Researcher: This site on the septation protein SpoVG, from the Bacteroidota/Chlorobiota group, asks a binder to handle exposed hydrophobic side chains alongside a small polar loop and a second loop crowded with charges. The binder is a nanobody, and both chains are numbered sequentially, with no antibody scheme.

Target sequence: MRVLNMKKFSGSNHLRAFFDVETTEEITIKGFKIADGKNGLFIAPPSDQDKNDKKKYWDKVKMPRELKEKLTTMALAEYEKLSG

Starting nanobody: QVQLAETGGGLVQPGGARTLSCAASESILIFYRMGWYRQAPGKPRELVAEISSNGTTNYGDSLKGRFTISRDNAANTVNLQMNNLAPEDTALYYCNAALRVGPELFDYWGQGTQVTVSS

A model of the two together, with the target as the first chain:
Amino acid sequence: MRVLNMKKFSGSNHLRAFFDVETTEEITIKGFKIADGKNGLFIAPPSDQDKNDKKKYWDKVKMPRELKEKLTTMALAEYEKLSG
Amino acid sequence: QVQLAETGGGLVQPGGARTLSCAASESILIFYRMGWYRQAPGKPRELVAEISSNGTTNYGDSLKGRFTISRDNAANTVNLQMNNLAPEDTALYYCNAALRVGPELFDYWGQGTQVTVSS
């Protein structure tokens, strides 16, 4: 599993970066995010938002907790390495 | 924080046209769902139009055809073209930006710009 194509954003908005994930089967899943929420930086998979209700959403990718924690560590490490 | 500034309001005659513009303080249009809402005195705020980050639009009931939302990513603005305006279109018009990231919704509103339709 690899973190690819990370793009950081400057400014004060809560969205901090996009990145992609390549699986060991060489599937690339595009559109993961890093955001700054109420408890600090977190990652989120690509998701759909309900057309009529901004409060409804669903993730396009599900991950076991341990894998999500590993990906989070990898993604935030890559995020901190990128300048500005 | 992200700031949204609406312009283009004012007094207009029935049957007239007007373009509202919303400028964002940061380059957010390629990530956020942008929208226009309006509120007349004593009424709830209602959707006028919205445009998703991929360009899909949605309109309030009976407004499609008269009102058109568009985005200019280079100018970082979202525009609302309003045609054939009538007194019932008199309202305070708000720009909105929304982004869902997992469990969190990041939601910003402008101060609003008044549109008044009267003869």

Modeller: Every structure and outcome here is computed, with no measured affinity behind it. At the start, the binder's CDR1 lies along the target's F9–L15 loop, with binder F31 against target F9, L15 and F18. CDR3 reaches from the target's A35 and F42 to its K54, K55 and Y57.

Researcher: After E26D and I28F in CDR1, how well does this binder bind?

Modeller: Better than before, by prediction. Binder I28 only grazes target N13, whereas F28 lies against F9, G11 and S12. The shorter D26 keeps hydrogen bonds to target S12 and the N13 backbone, and binder S27 gains a backbone hydrogen bond with target G11. A flat ring plausibly suits a loop with such small side chains, though the two mutations cannot be separated here. This mutant becomes the parent sequence.

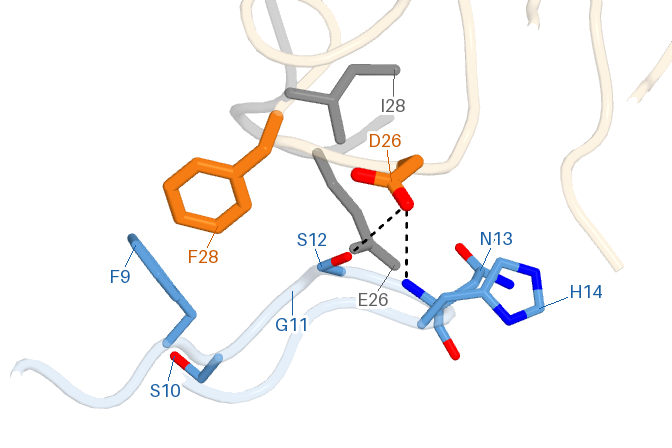
E26D and I28F beside target residues F9 to H14, with old side chains gray, new ones orange and the target's residues blue. Dashes in these pictures mark polar contacts in a single prediction; some don't hold up in repeat predictions, and the text doesn't count them.

Researcher: Does pairing S27Q in CDR1 with L105F in CDR3 favour binding or disfavour it?

Modeller: The prediction favours it. Binder Q27 keeps the backbone bond to target G11, and F105 rests on target K54 and K55, as leucine does. A ring may cover the lysines' hydrocarbon stems better, but the largely unchanged contacts single out neither mutation. Both join the parent sequence.

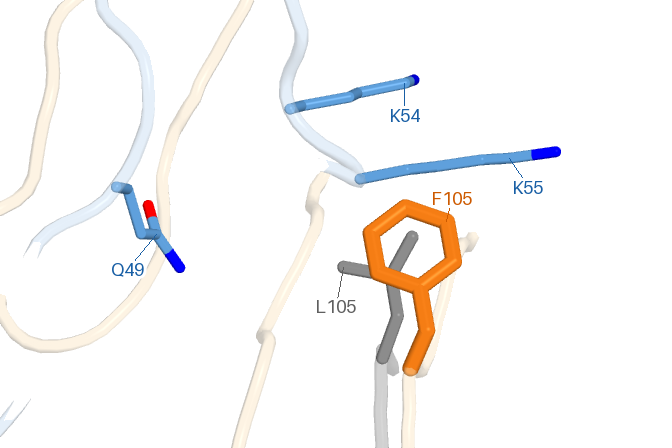
L105F beside target Q49, K54 and K55.

Researcher: Would ordering F105A give me a better binder than I have now?

Modeller: No, a far worse one is predicted, with no reliable bound arrangement. A methyl group probably cannot cover target K54 and K55 as leucine or phenylalanine does. The parent sequence keeps F105.

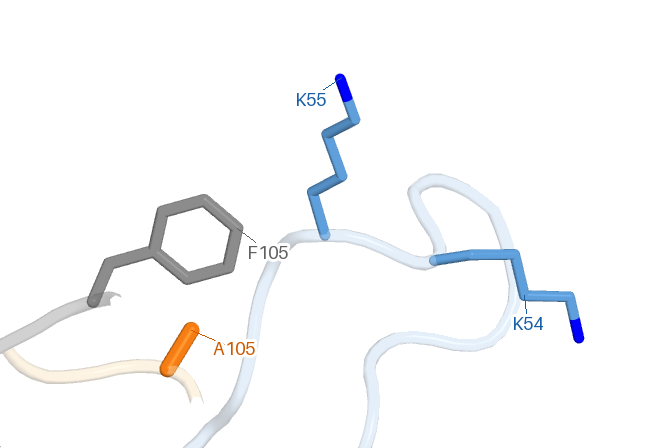
F105A beside target K54 and K55.

Researcher: How well does it bind after F28P?

Modeller: Probably much less well, and the complex can no longer be placed with confidence. Proline removes the ring from target F9, G11 and S12. It also restricts the backbone, which may disturb neighbouring Q27's bond to the target. F28 stays.

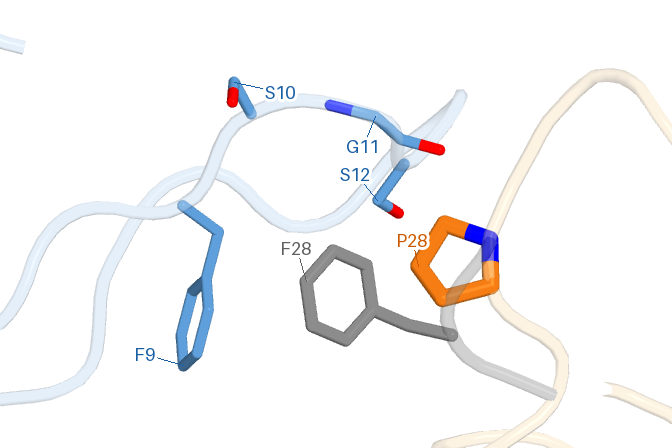
F28P, laid onto the earlier design's pose, beside target F9, S10, G11 and S12.

Researcher: Does Y32I with G102R favour binding?

Modeller: It is predicted to disfavour it strongly, leaving no trustworthy pose. Binder Y32 hardly reaches target H14, while the backbone of G102 in CDR3 hydrogen-bonds to target Y57. Arginine might crowd that spot, or the tyrosine might support the binder's own loops. Neither mutation is kept.

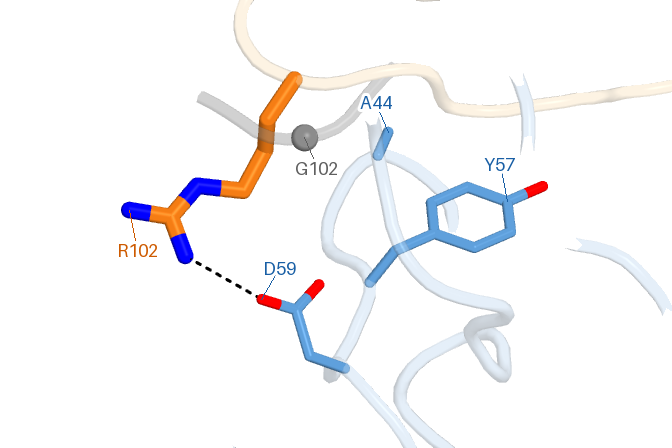
G102R beside target A44, Y57 and D59.

Researcher: Would F106Y with Y108E, both in CDR3, be a better binder to order?

Modeller: No, it is expected to be far worse. Y106 still touches target H14, but E108 has no lasting target contact, where Y108 both leans on H14 and hydrogen-bonds to it. Binder L99 also loses H14, and E104 loses its bond to the target's K38 backbone. Stripping contacts from the histidine is a plausible cause, though the added hydroxyl could contribute. The parent sequence stands.

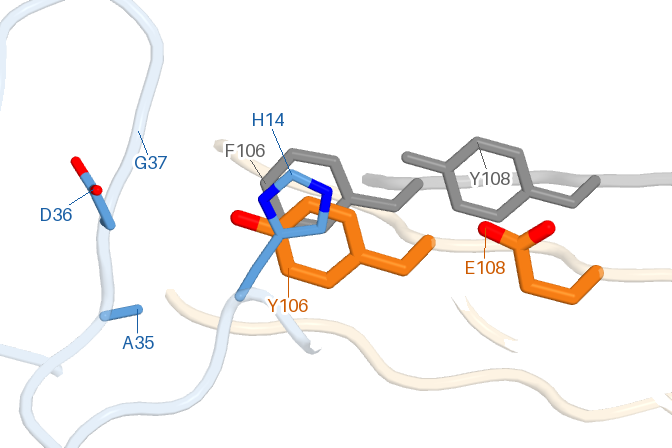
F106Y and Y108E beside target H14, A35, D36 and G37.

Researcher: After E104D and F105D, how well does it bind?

Modeller: Probably far less well, with no dependable pose. Binder E104 lies on target G37 and F42 and bonds to the K38 backbone, which aspartate may be too short to reach. D105 offers charge to the target's lysines but, like alanine, little cover for their stems. Both are dropped.

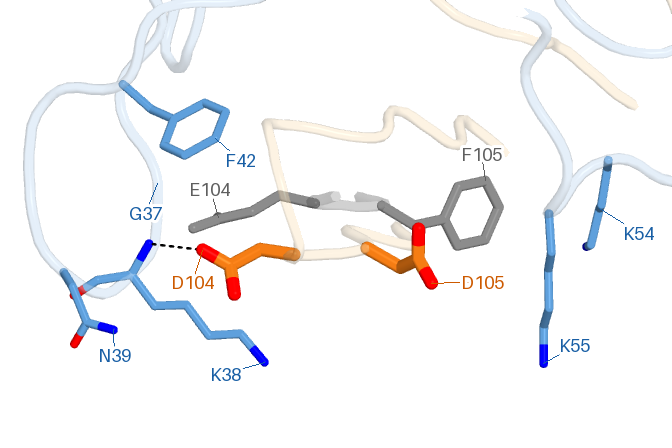
E104D and F105D beside target G37, K38, F42, K54 and K55.

Researcher: Does R33F in CDR1 favour binding or disfavour it?

Modeller: It favours it in the prediction. Binder R33 touches target K54 and hydrogen-bonds to the backbone of D50 and K51. F33 trades those bonds for packing across Q49, K51, D53 and K54. In CDR2, S53 gains hydrogen bonds to target Q49, and T56 meets target K51. I infer that this lysine-rich loop settles better on a neutral ring than on another positive charge. F33 enters the parent sequence.

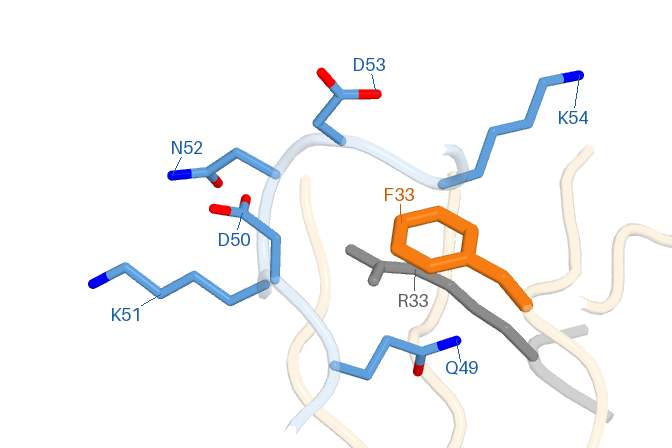
R33F beside target residues Q49 to K54.

Researcher: Would ordering D26T with D107N get me a better binder?

Modeller: No, the prediction is far worse, and the binder shifts on the target. T26 touches target G11 but lacks the aspartate's bonds to S12 and N13. N107 loses the salt bridge to target K54 and finds no stable replacement, while binder Q27 lets go of G11. Two acidic anchors go together, so either could be responsible. Both aspartates stay.

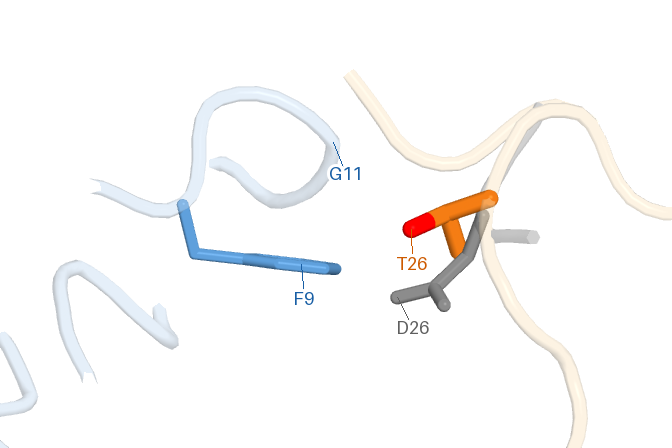
D26T beside target F9 and G11, with the old binder laid onto the new pose.

Researcher: How well does it bind after E50Q and S53N in CDR2?

Modeller: Probably better than before. Binder E50 only brushes target K51 and N52, whereas Q50 hydrogen-bonds to the N52 backbone. N53 keeps a hydrogen bond to target Q49 and adds packing there. Binder F33 gains target N52 and binder S52 gains K51, although binder N58 loses a bond to the K51 backbone. Amides can both donate and accept hydrogen bonds, which may suit this loop. The pair is carried forward with shared credit.

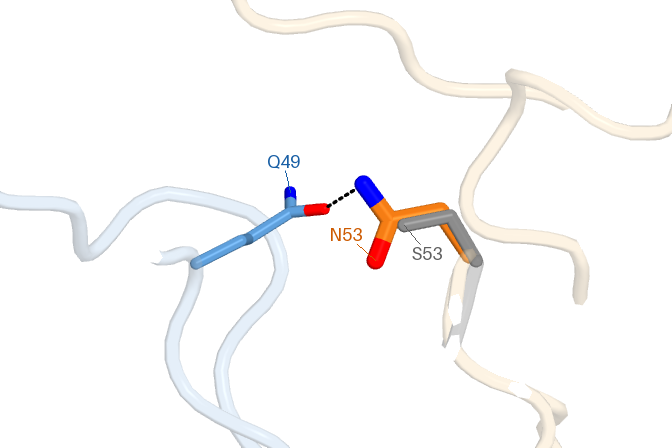
S53N beside target Q49.

Researcher: Does F28K favour binding?

Modeller: It is predicted to disfavour it. K28 touches target G11 and makes a backbone bond with it, but gives up F9 and S12. Binder Q27 picks up target S12 and N13, while D26 loses S12. The rearranged polar contacts apparently do not make up for the ring, so F28 remains.

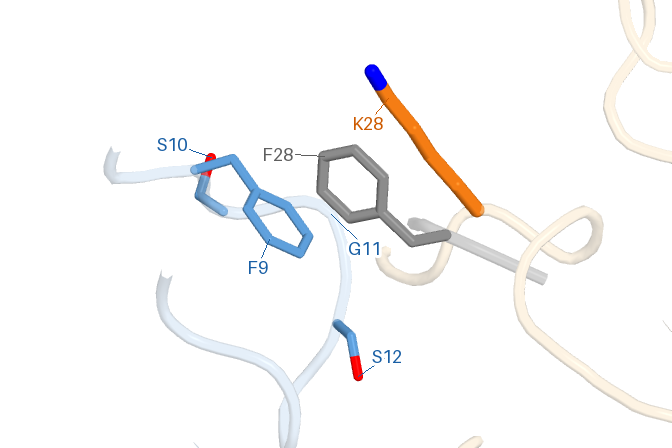
F28K beside target F9, S10, G11 and S12.

Researcher: Would a mutant with R100I and Y108W be a better order?

Modeller: No, it is predicted to be far worse, with no convincing pose. In the parent sequence, binder R100 lies against target Y57, and Y108 hydrogen-bonds to target H14. Isoleucine lacks arginine's reach and tryptophan lacks the hydroxyl, so either could matter. Neither is adopted.

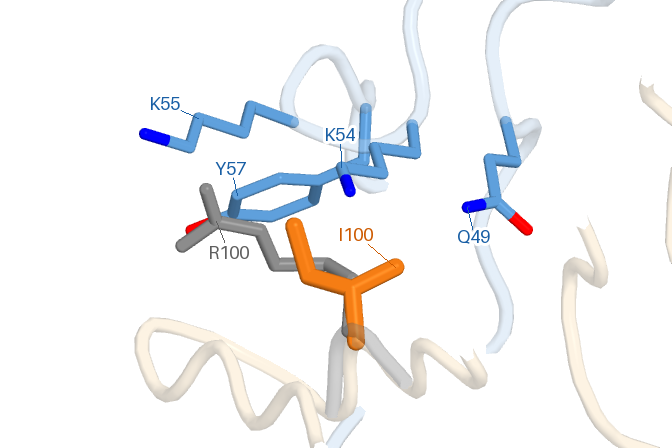
R100I beside target Q49, K54, K55 and Y57.

Researcher: After F106L, how well does it bind?

Modeller: Probably much less well, and its placement becomes uncertain. Binder F106 sits against target H14 and G37. Leucine is hydrophobic too, which suggests that the ring's size or flatness matters here. F106 stays.

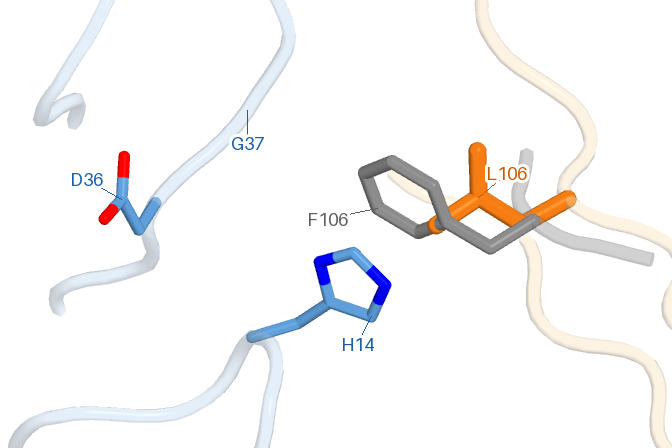
F106L, laid onto the earlier design's pose, beside target H14, D36 and G37.

Researcher: Does N58L in CDR2 favour binding or disfavour it?

Modeller: Neither, the prediction suggests. Binder N58 skims target N52 and leucine rests against it, but a hydrophobic touch on a polar residue at the interface edge seems to add little. The parent sequence keeps N58.

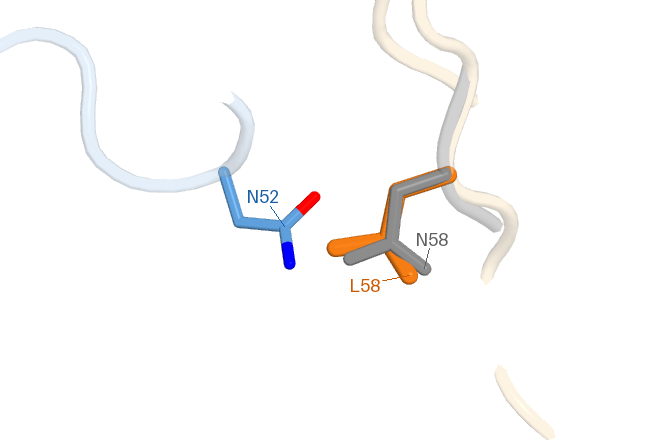
N58L beside target N52.

Researcher: Would ordering Q27N with F33H improve on what I have?

Modeller: No, a far worse binder is expected. N27 retains the backbone bond to target G11 but loses the packing. H33 keeps only Q49 and K54 of the phenylalanine's target partners, and binder S52, N53 and E104 also lose contacts. The smaller, more polar ring may support the charged loop poorly, though its effect is not isolated. Both are discarded.

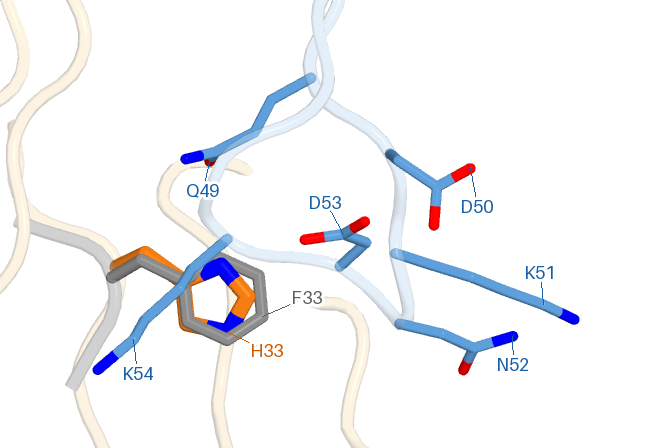
F33H beside target residues Q49 to K54.

Researcher: How well does it bind after F28I and Y32F?

Modeller: Probably far less well, with no credible pose. The ring on target F9, G11 and S12 goes, as does the hydroxyl of binder Y32, which scarcely meets target H14. The starting design has a pose with I28, so the contacts alone do not explain a loss this large. The parent sequence is unchanged.

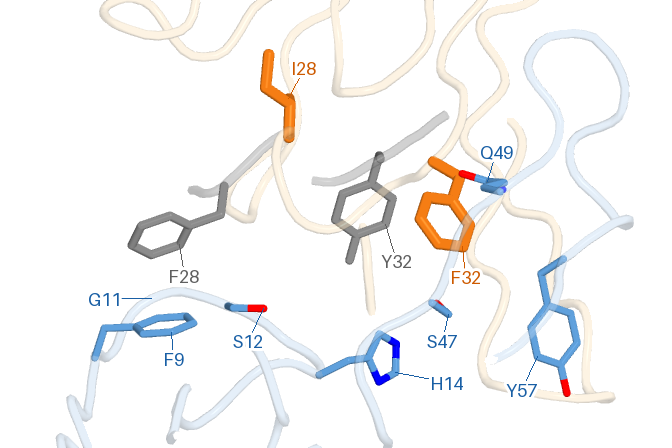
F28I and Y32F, laid onto the earlier design's pose, beside target F9, G11, S12, H14, Q49 and Y57.

Researcher: Does F28I with G102P favour binding?

Modeller: It strongly disfavours it in the prediction, and again no pose is reliable. Besides the loss of F28's ring, proline constrains the CDR3 backbone and removes its amide hydrogen where G102 bonds to target Y57. Either mutation could do the damage, and neither is retained.

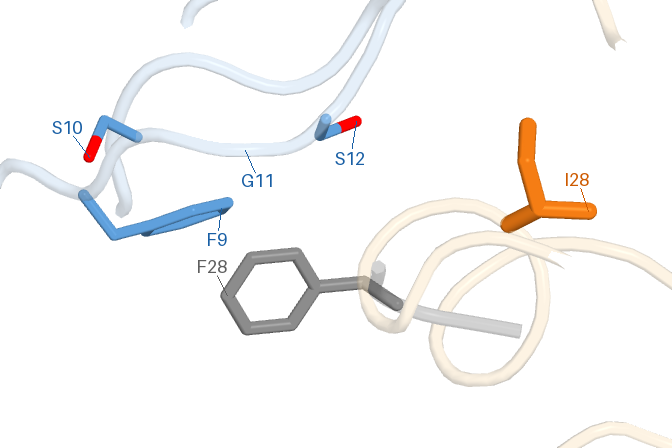
F28I, laid onto the earlier design's pose, beside target F9, S10, G11 and S12.

Researcher: Which design comes out best?

Modeller: The one carrying E26D, S27Q, I28F, R33F, E50Q, S53N and L105F. It is predicted to bind far better than the start, with a confidently modelled interface.

Its sequence: QVQLAETGGGLVQPGGARTLSCAASDQFLIFYFMGWYRQAPGKPRELVAQISNNGTTNYGDSLKGRFTISRDNAANTVNLQMNNLAPEDTALYYCNAALRVGPEFFDYWGQGTQVTVSS

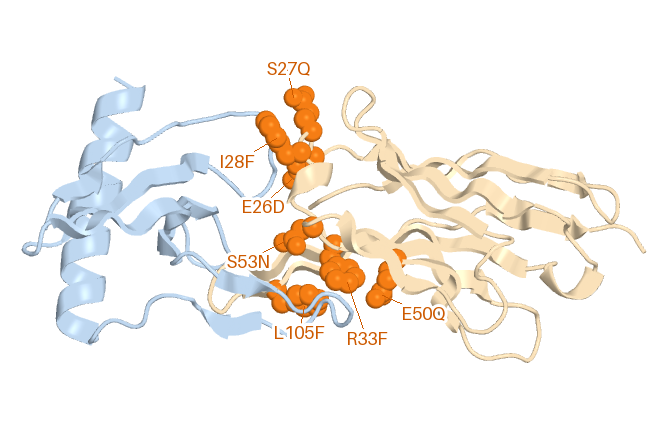
The whole final complex, with the target pale blue, the binder pale orange and the side chains that differ from the start as orange spheres.

Researcher: What does this target want from a binder?

Modeller: The predictions favour aromatic rings against its loops: binder F28 on target F9, G11 and S12, F33 across the Q49–K54 loop, F105 on K54 and K55, and F106 on H14 and G37. Single mutations support each of these. Binder F31, L99 and V101 cover the hydrophobic patch around target L15, though they are never varied.

Around these, the favoured design places polar groups: binder D26 at target S12 and N13, Q50 at N52, N53 at Q49, E104 at the K38 backbone, D107 at K54 and Y108 at H14. It also keeps R100 and G102 against target Y57. These change only in pairs, so their individual worth is less certain.

The predictions argue against proline or lysine at binder position 28, arginine at 33, alanine at 105 and leucine at 106, and find nothing to gain from leucine at 58. Even at the target's lysine-rich loop, they favour broad neutral packing and amide hydrogen bonds alongside the existing salt bridge.